The target was a thioesterase domain-containing protein from Devosiaceae, possibly one domain of a longer chain. The site combined loops near its N-terminus with neighboring helix and strand residues, and the binder was a nanobody.

Target: MTMPAIPFLDYCRIERVETPGEKPRFEVDAVAPLTNSRDAAHGGLLMTLLDVTMGQAVLAETEGATSFATMEMNVSFLRPGHGRVAATATVLRTGRSVAFVESEVRDQAGVLVAKASGLFKPIF

Starting nanobody: QVQLVESGGGLVQAGGSLRLSCAASGRTEWVRAMGWFRQAPGKEREFVAAIRLSDGNTYYADSVKGRFTISRDNAKNTVYLQMNSLKPEDTAVYYCAASQRYRGLPLAEEYAYWGQGTQVTVSS

Backbone model:
């Protein structure tokens, strides 16, 4: 059996769901064992979803970049995440040294579960 | 981007066998499932078989169960379709497809990447 290419994201069953060419969008089901003690998405799960989504947005928007590194991320947890949740990201500014990115997680009803801002280093 | 290249199609007599291959390249770390679909002249494209890469679980259309086997090379991003006991009604262009999702494997709309197809012709 072949090991998944991204073990932690495969363990979480995080899915990339946008069509090619569209803004990155990632989804996950907030089910055990990925929940906190109140049966909602663990804050770490939400941070993982936000981080991967912002990073992929940097890669998509920064011409010539081949990878990225997370420098900083600030997250506000606004409401419990139940069921299937999705993250999208918006690159506010990018260049050769740093990218400024925002991201949010919403549930299927459109409720804002979490939002983040981050600084990412594009790698060329 | 994921590129898919099919091979192994051809002309075979009824009762014979063929093995199709599909090699995936590019950004394959987000691929969660791979599958085969087929389209005969004048018909809609139909699901044939799929494999979920995380656990190796396989799925088959009723029309091919017991005759076709989907498998994956453990060391590479290649999937195979072993087609045994071929019938004239198996004649079609066979397409390899890749999905970024863990679910909906029989549904063509869940597959973001498609190969160009390989012709299989089964003579009576």

Numbering was sequential along each chain. All structures and binding effects were computed and would need experimental confirmation.

## Mutant 1: Y102D

Y102D in the binder's CDR3 was predicted to disfavor binding strongly, and the starting design was kept. The tyrosine had hydrogen-bonded to target D10, packed against R13 and E15, and made a backbone hydrogen bond to E15. The mutant could not be placed reliably, plausibly because aspartate removed the ring and brought negative charge near two acidic side chains.

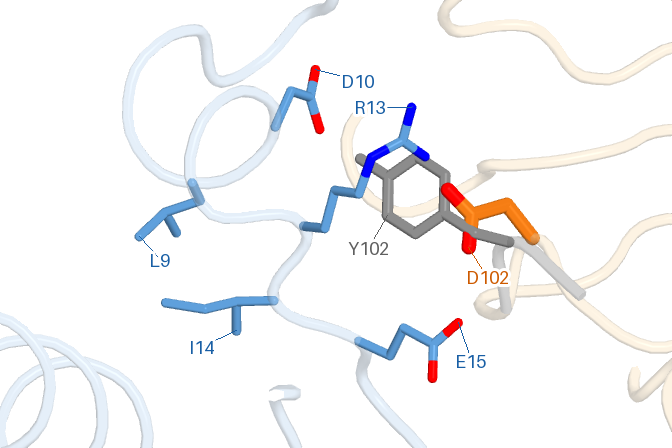
Y102D overlaid on the earlier pose near target D10, R13 and E15, with the old side chain gray, the new one orange and target residues blue. Each close-up shows one of several predicted models, with close polar atoms joined by dashes; a bond that most other predictions lack is treated as absent in the text.

## Mutant 2: L53F/Y113F

Modeling suggested that, upon L53F/Y113F, the binder lost much of its affinity. Binder L53 in CDR2 had made no consistent contact, while Y113 in CDR3 had rested against target P20. No dependable binding mode emerged, and these contacts did not explain so large a loss.

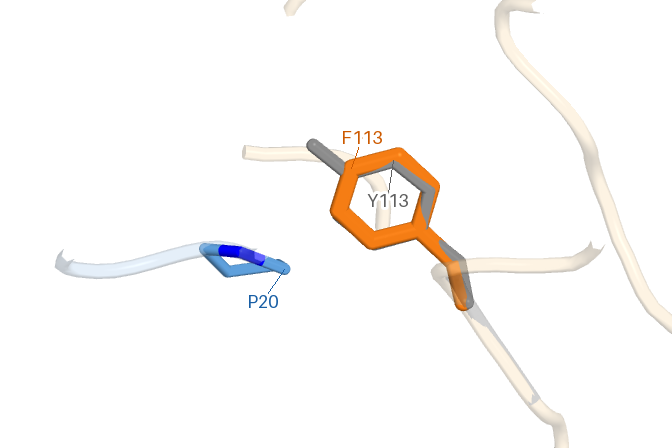
Y113F overlaid on the earlier pose beside target P20.

## Mutant 3: L53V/Y102F

For L53V/Y102F, predicted affinity fell far below that of the starting design. Phenylalanine kept the ring at binder position 102 but lacked the hydroxyl needed to hydrogen-bond to target D10. That may have left the complex poorly defined, although a contribution from L53V could not be excluded.

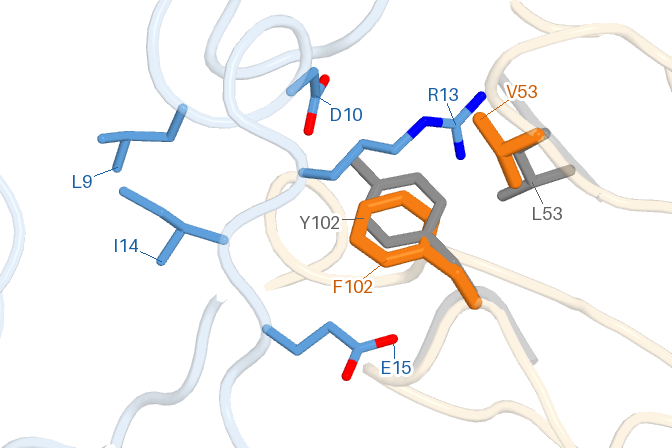
Y102F/L53V overlaid on the earlier pose near target D10, R13 and E15.

## Mutant 4: D55G/Y113V

The modeled interface of D55G/Y113V was much worse than that of the starting design, with no reliable placement. Binder D55 in CDR2 had lacked a stable contact, but glycine could have loosened the loop. Valine removed the ring that had lain against target P20. Either mutation might have been responsible.

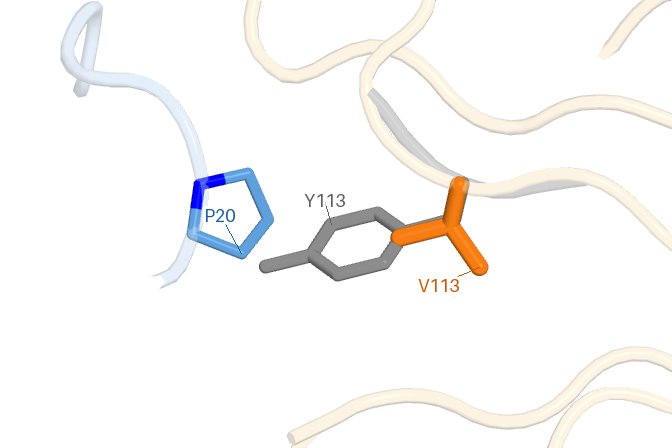
Y113V overlaid on the earlier pose beside target P20.

## Mutant 5: W30F/R103S

W30F/R103S greatly weakened predicted affinity and left the binder's position uncertain. Binder W30 in CDR1 had packed into a largely hydrophobic patch of target I6, L9, R16, F26, V52 and Q56, which a smaller ring might fill less well. R103S in CDR3 removed both packing and a like-charge pairing with target R84. The two effects were not separated.

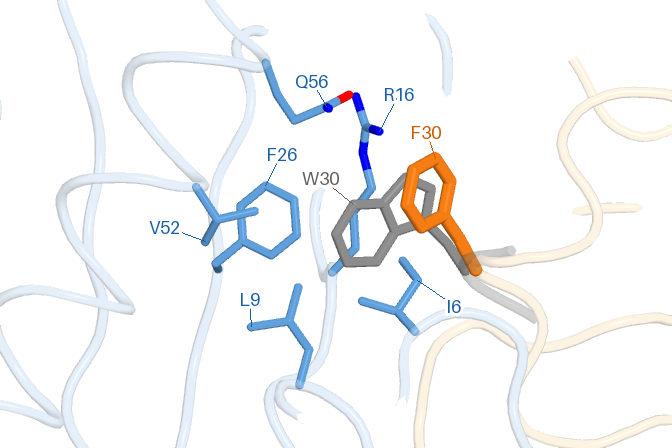
W30F overlaid on the earlier pose among target I6, L9, R16, F26, V52 and Q56.

## Mutant 6: R27E/S54N

R27E/S54N, in the binder's CDR1 and CDR2, was predicted to disfavor binding heavily. Binder R27 had only grazed target Q56 and L59, and S54 had made no lasting contact. These sparse contacts did not account for the absence of a credible complex.

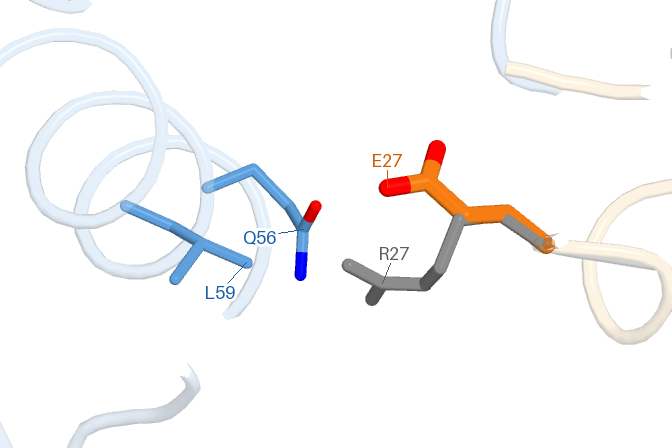
R27E overlaid on the earlier pose near target Q56 and L59.

## Mutant 7: R103Q/Y113F

Modeling suggested that, upon R103Q/Y113F, the binder gained affinity, and this became the best design so far. Binder R103 had lain against target R84, whereas neutral Q103 only brushed target R13, presumably relieving repulsion between the arginines. The ring at binder position 113 moved from target P20 to E18. Y113F had fared badly alongside L53F, so the accompanying mutation evidently mattered. Both new residues were carried forward.

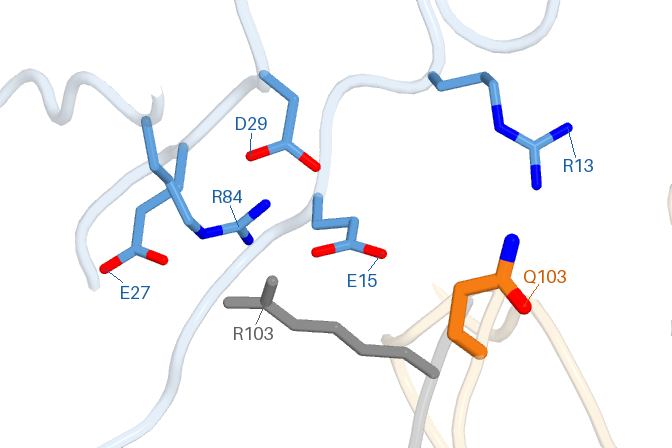
R103Q with target R13, E15, E27, D29 and R84.

## Mutant 8: R27E/W30V

For R27E/W30V, predicted affinity fell sharply relative to the best design so far, and no trustworthy pose was obtained. Binder R27 now lay against target R16, so glutamate might have been expected to suit that spot. However, valine could hardly replace the packing of binder W30 against target L9, R16, F26, V52 and Q56. That loss was a plausible cause, although R27E had also appeared in an earlier unfavorable pair.

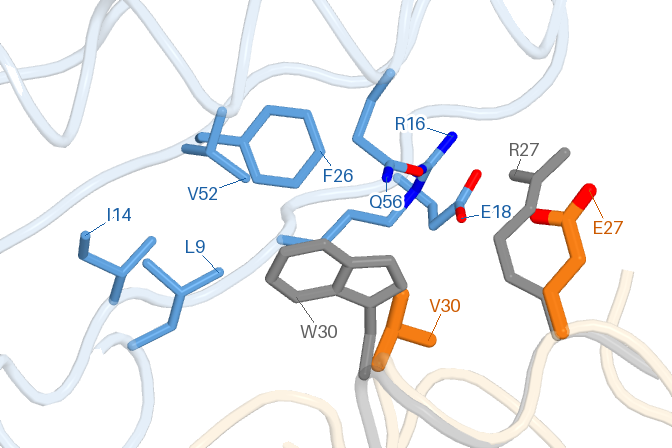
W30V/R27E overlaid on the earlier pose near target L9, R16, F26, V52 and Q56.

## Mutant 9: V31F/F113N

The computed interface of V31F/F113N was far poorer than that of the best design so far, and its geometry was unresolved. Binder V31 in CDR1 had not consistently touched the target, but added bulk could have disturbed neighboring W30. Asparagine also removed the ring that had packed against target E18.

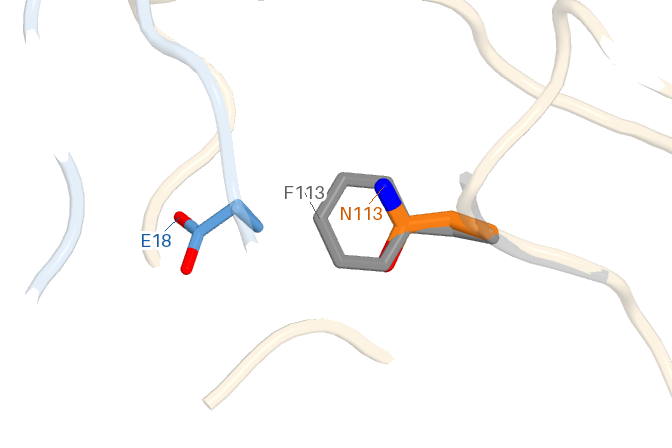
F113N overlaid on the earlier pose beside target E18.

## Mutant 10: E29Q/L53Y

E29Q/L53Y improved predicted affinity, and both mutations were carried forward. In CDR1, binder E29 had only skimmed target P4, whereas Q29 packed against M3, whose nonpolar side chain may prefer an uncharged neighbor. Binder L53 had by then been touching M3, but Y53 made no persistent contact. Elsewhere, binder Q100 gained a hydrogen bond to the backbone of target R16, and framework N77 lost its contact with M3. Neither mutation could be credited alone.

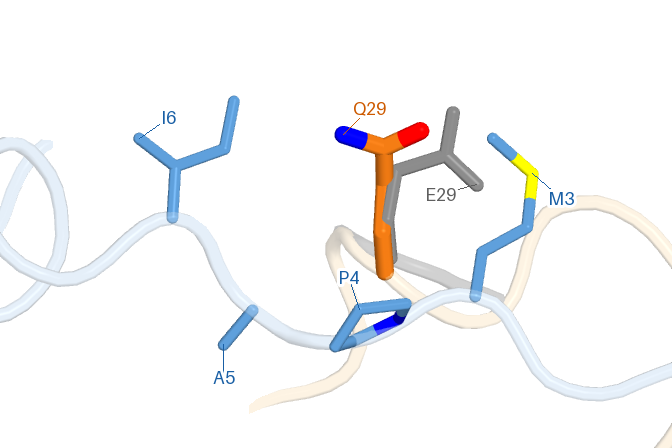
E29Q with target M3, P4, A5 and I6.

## Mutant 11: Q29S

Q29S in the binder's CDR1 was predicted to disfavor binding, and glutamine was retained. Both side chains packed against target M3, so the contacts offered no clear explanation. The shorter serine may have covered the methionine less fully.

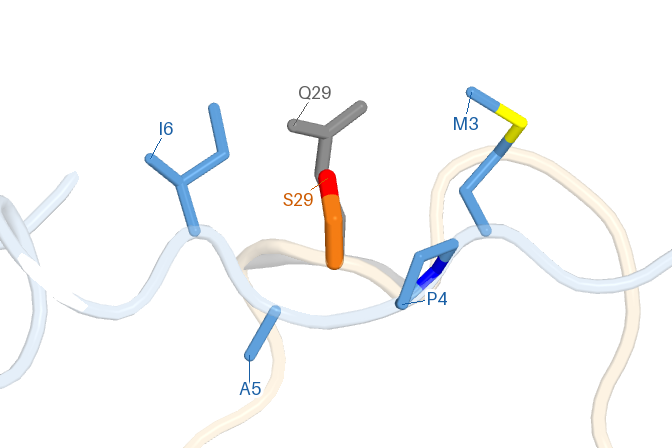
Q29S with target M3, P4, A5 and I6.

## Mutant 12: W30D/R101N

Modeling suggested that, upon W30D/R101N, the binder lost considerable affinity and had no well-defined pose. Aspartate put a small, charged group where binder W30 had covered target L9, F26 and V52. In CDR3, asparagine gave up the salt bridge from binder R101 to target E15, though it also removed a positive charge near target R84. Either mutation could have driven the loss.

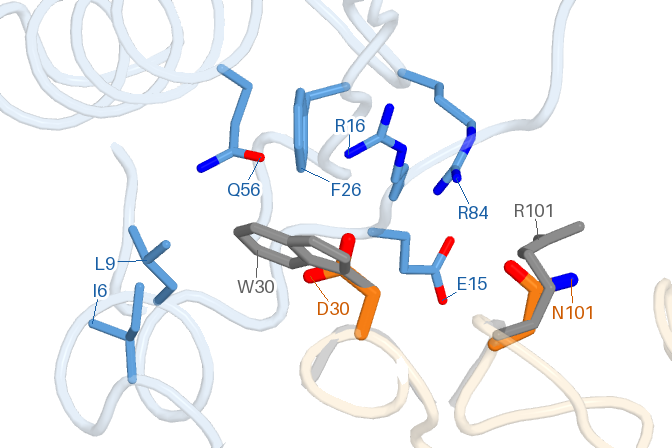
W30D/R101N overlaid on the earlier pose near target L9, E15, R16, F26 and R84.

## Mutant 13: F113Y

For the F113Y reversion, predicted affinity fell relative to the best design so far, so phenylalanine stayed. The tyrosine still packed against target E18 and added a hydrogen bond to it. Meanwhile, binder Q100 began packing against E18 and lost its hydrogen bond to the backbone of target R16. The extra hydroxyl apparently did not repay this rearrangement or the cost of shedding bound water.

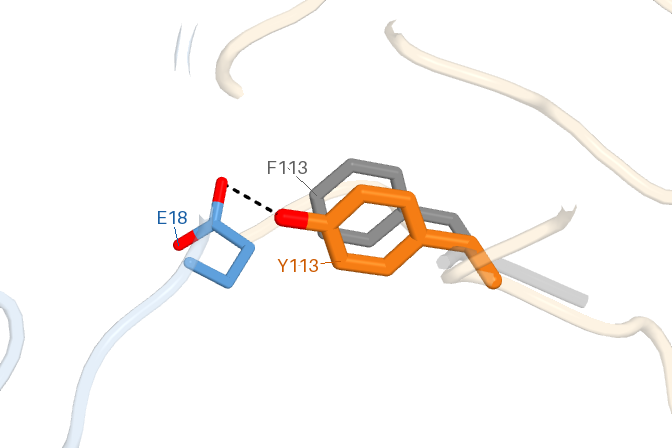
F113Y beside target E18.

## Mutant 14: S54Q

The modeled interface of S54Q was better than that of the best design so far, and the mutation was kept. Binder S54 had made only marginal contact with target D10 and R13. Glutamine packed against both and hydrogen-bonded to R13 and to the backbone of D10. Its length, and an amide able to both donate and accept hydrogen bonds, probably let it bridge a gap that serine could not.

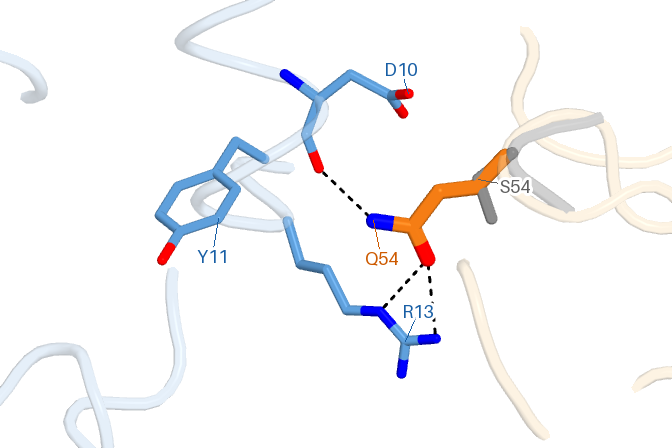
S54Q with target D10, Y11 and R13.

## Mutant 15: D55Y/Y102R

D55Y/Y102R markedly weakened predicted affinity, gave no convincing complex and was discarded. Binder D55 had lightly touched target R13, and Y102 had engaged D10, R13 and E15. Arginine might have complemented the acidic residues, but it lacked the phenolic ring and brought positive charge near R13. The share due to D55Y remained unknown.

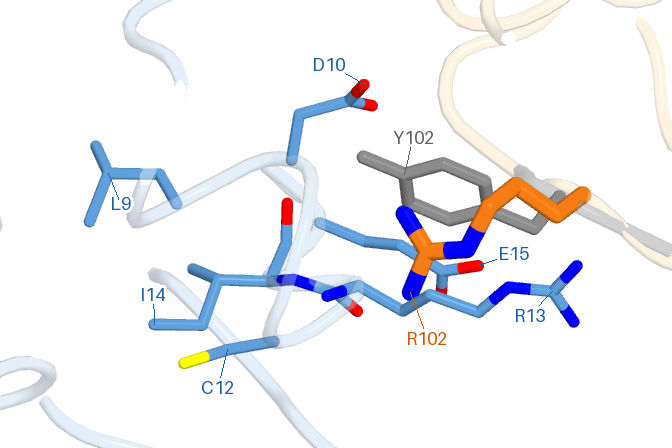
Y102R overlaid on the earlier pose near target D10, R13 and E15.

## Final design

The best design overall was mutant 14, carrying E29Q/L53Y/S54Q/R103Q/Y113F. Its predicted binding was far better than that of the starting design, although confidence in the interface was moderate.

Final nanobody: QVQLVESGGGLVQAGGSLRLSCAASGRTQWVRAMGWFRQAPGKEREFVAAIRYQDGNTYYADSVKGRFTISRDNAKNTVYLQMNSLKPEDTAVYYCAASQRYQGLPLAEEYAFWGQGTQVTVSS

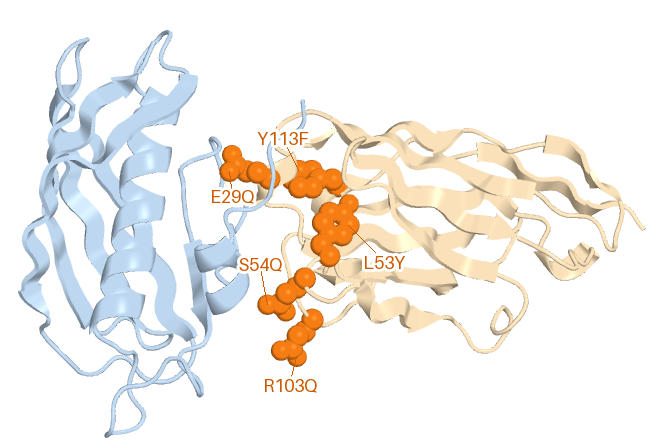
The final complex, with the target pale blue, the binder pale orange and side chains that differ from the start as orange spheres.

## What the predictions favored

The predictions favored two aromatic anchors on the binder: W30 against target L9, R16, F26, V52 and Q56, and Y102 against target D10, R13 and E15, with a hydrogen bond to D10. Every mutant that replaced either fared far worse, although only Y102D was tested alone.

Around these anchors, single mutations supported a long, neutral, polar side chain at binder position 54 to reach target D10 and R13, glutamine over serine at position 29 beside target M3, and phenylalanine over tyrosine at position 113 beside target E18. Neutral Q103, which avoided a like-charge pairing with target R84, and Y53 were supported only as members of pairs.

The final model also held salt bridges from binder R101 to target E15 and from binder R27 to target E22, along with hydrogen bonds from binder Q1, R32 and Q100 to target E22, the I14 backbone and E18, respectively. None was tested in isolation.

Overall, the predictions argued against shrinking or charging the aromatic anchors, removing the ring at binder position 113, or assuming that an extra hydrogen bond would improve binding.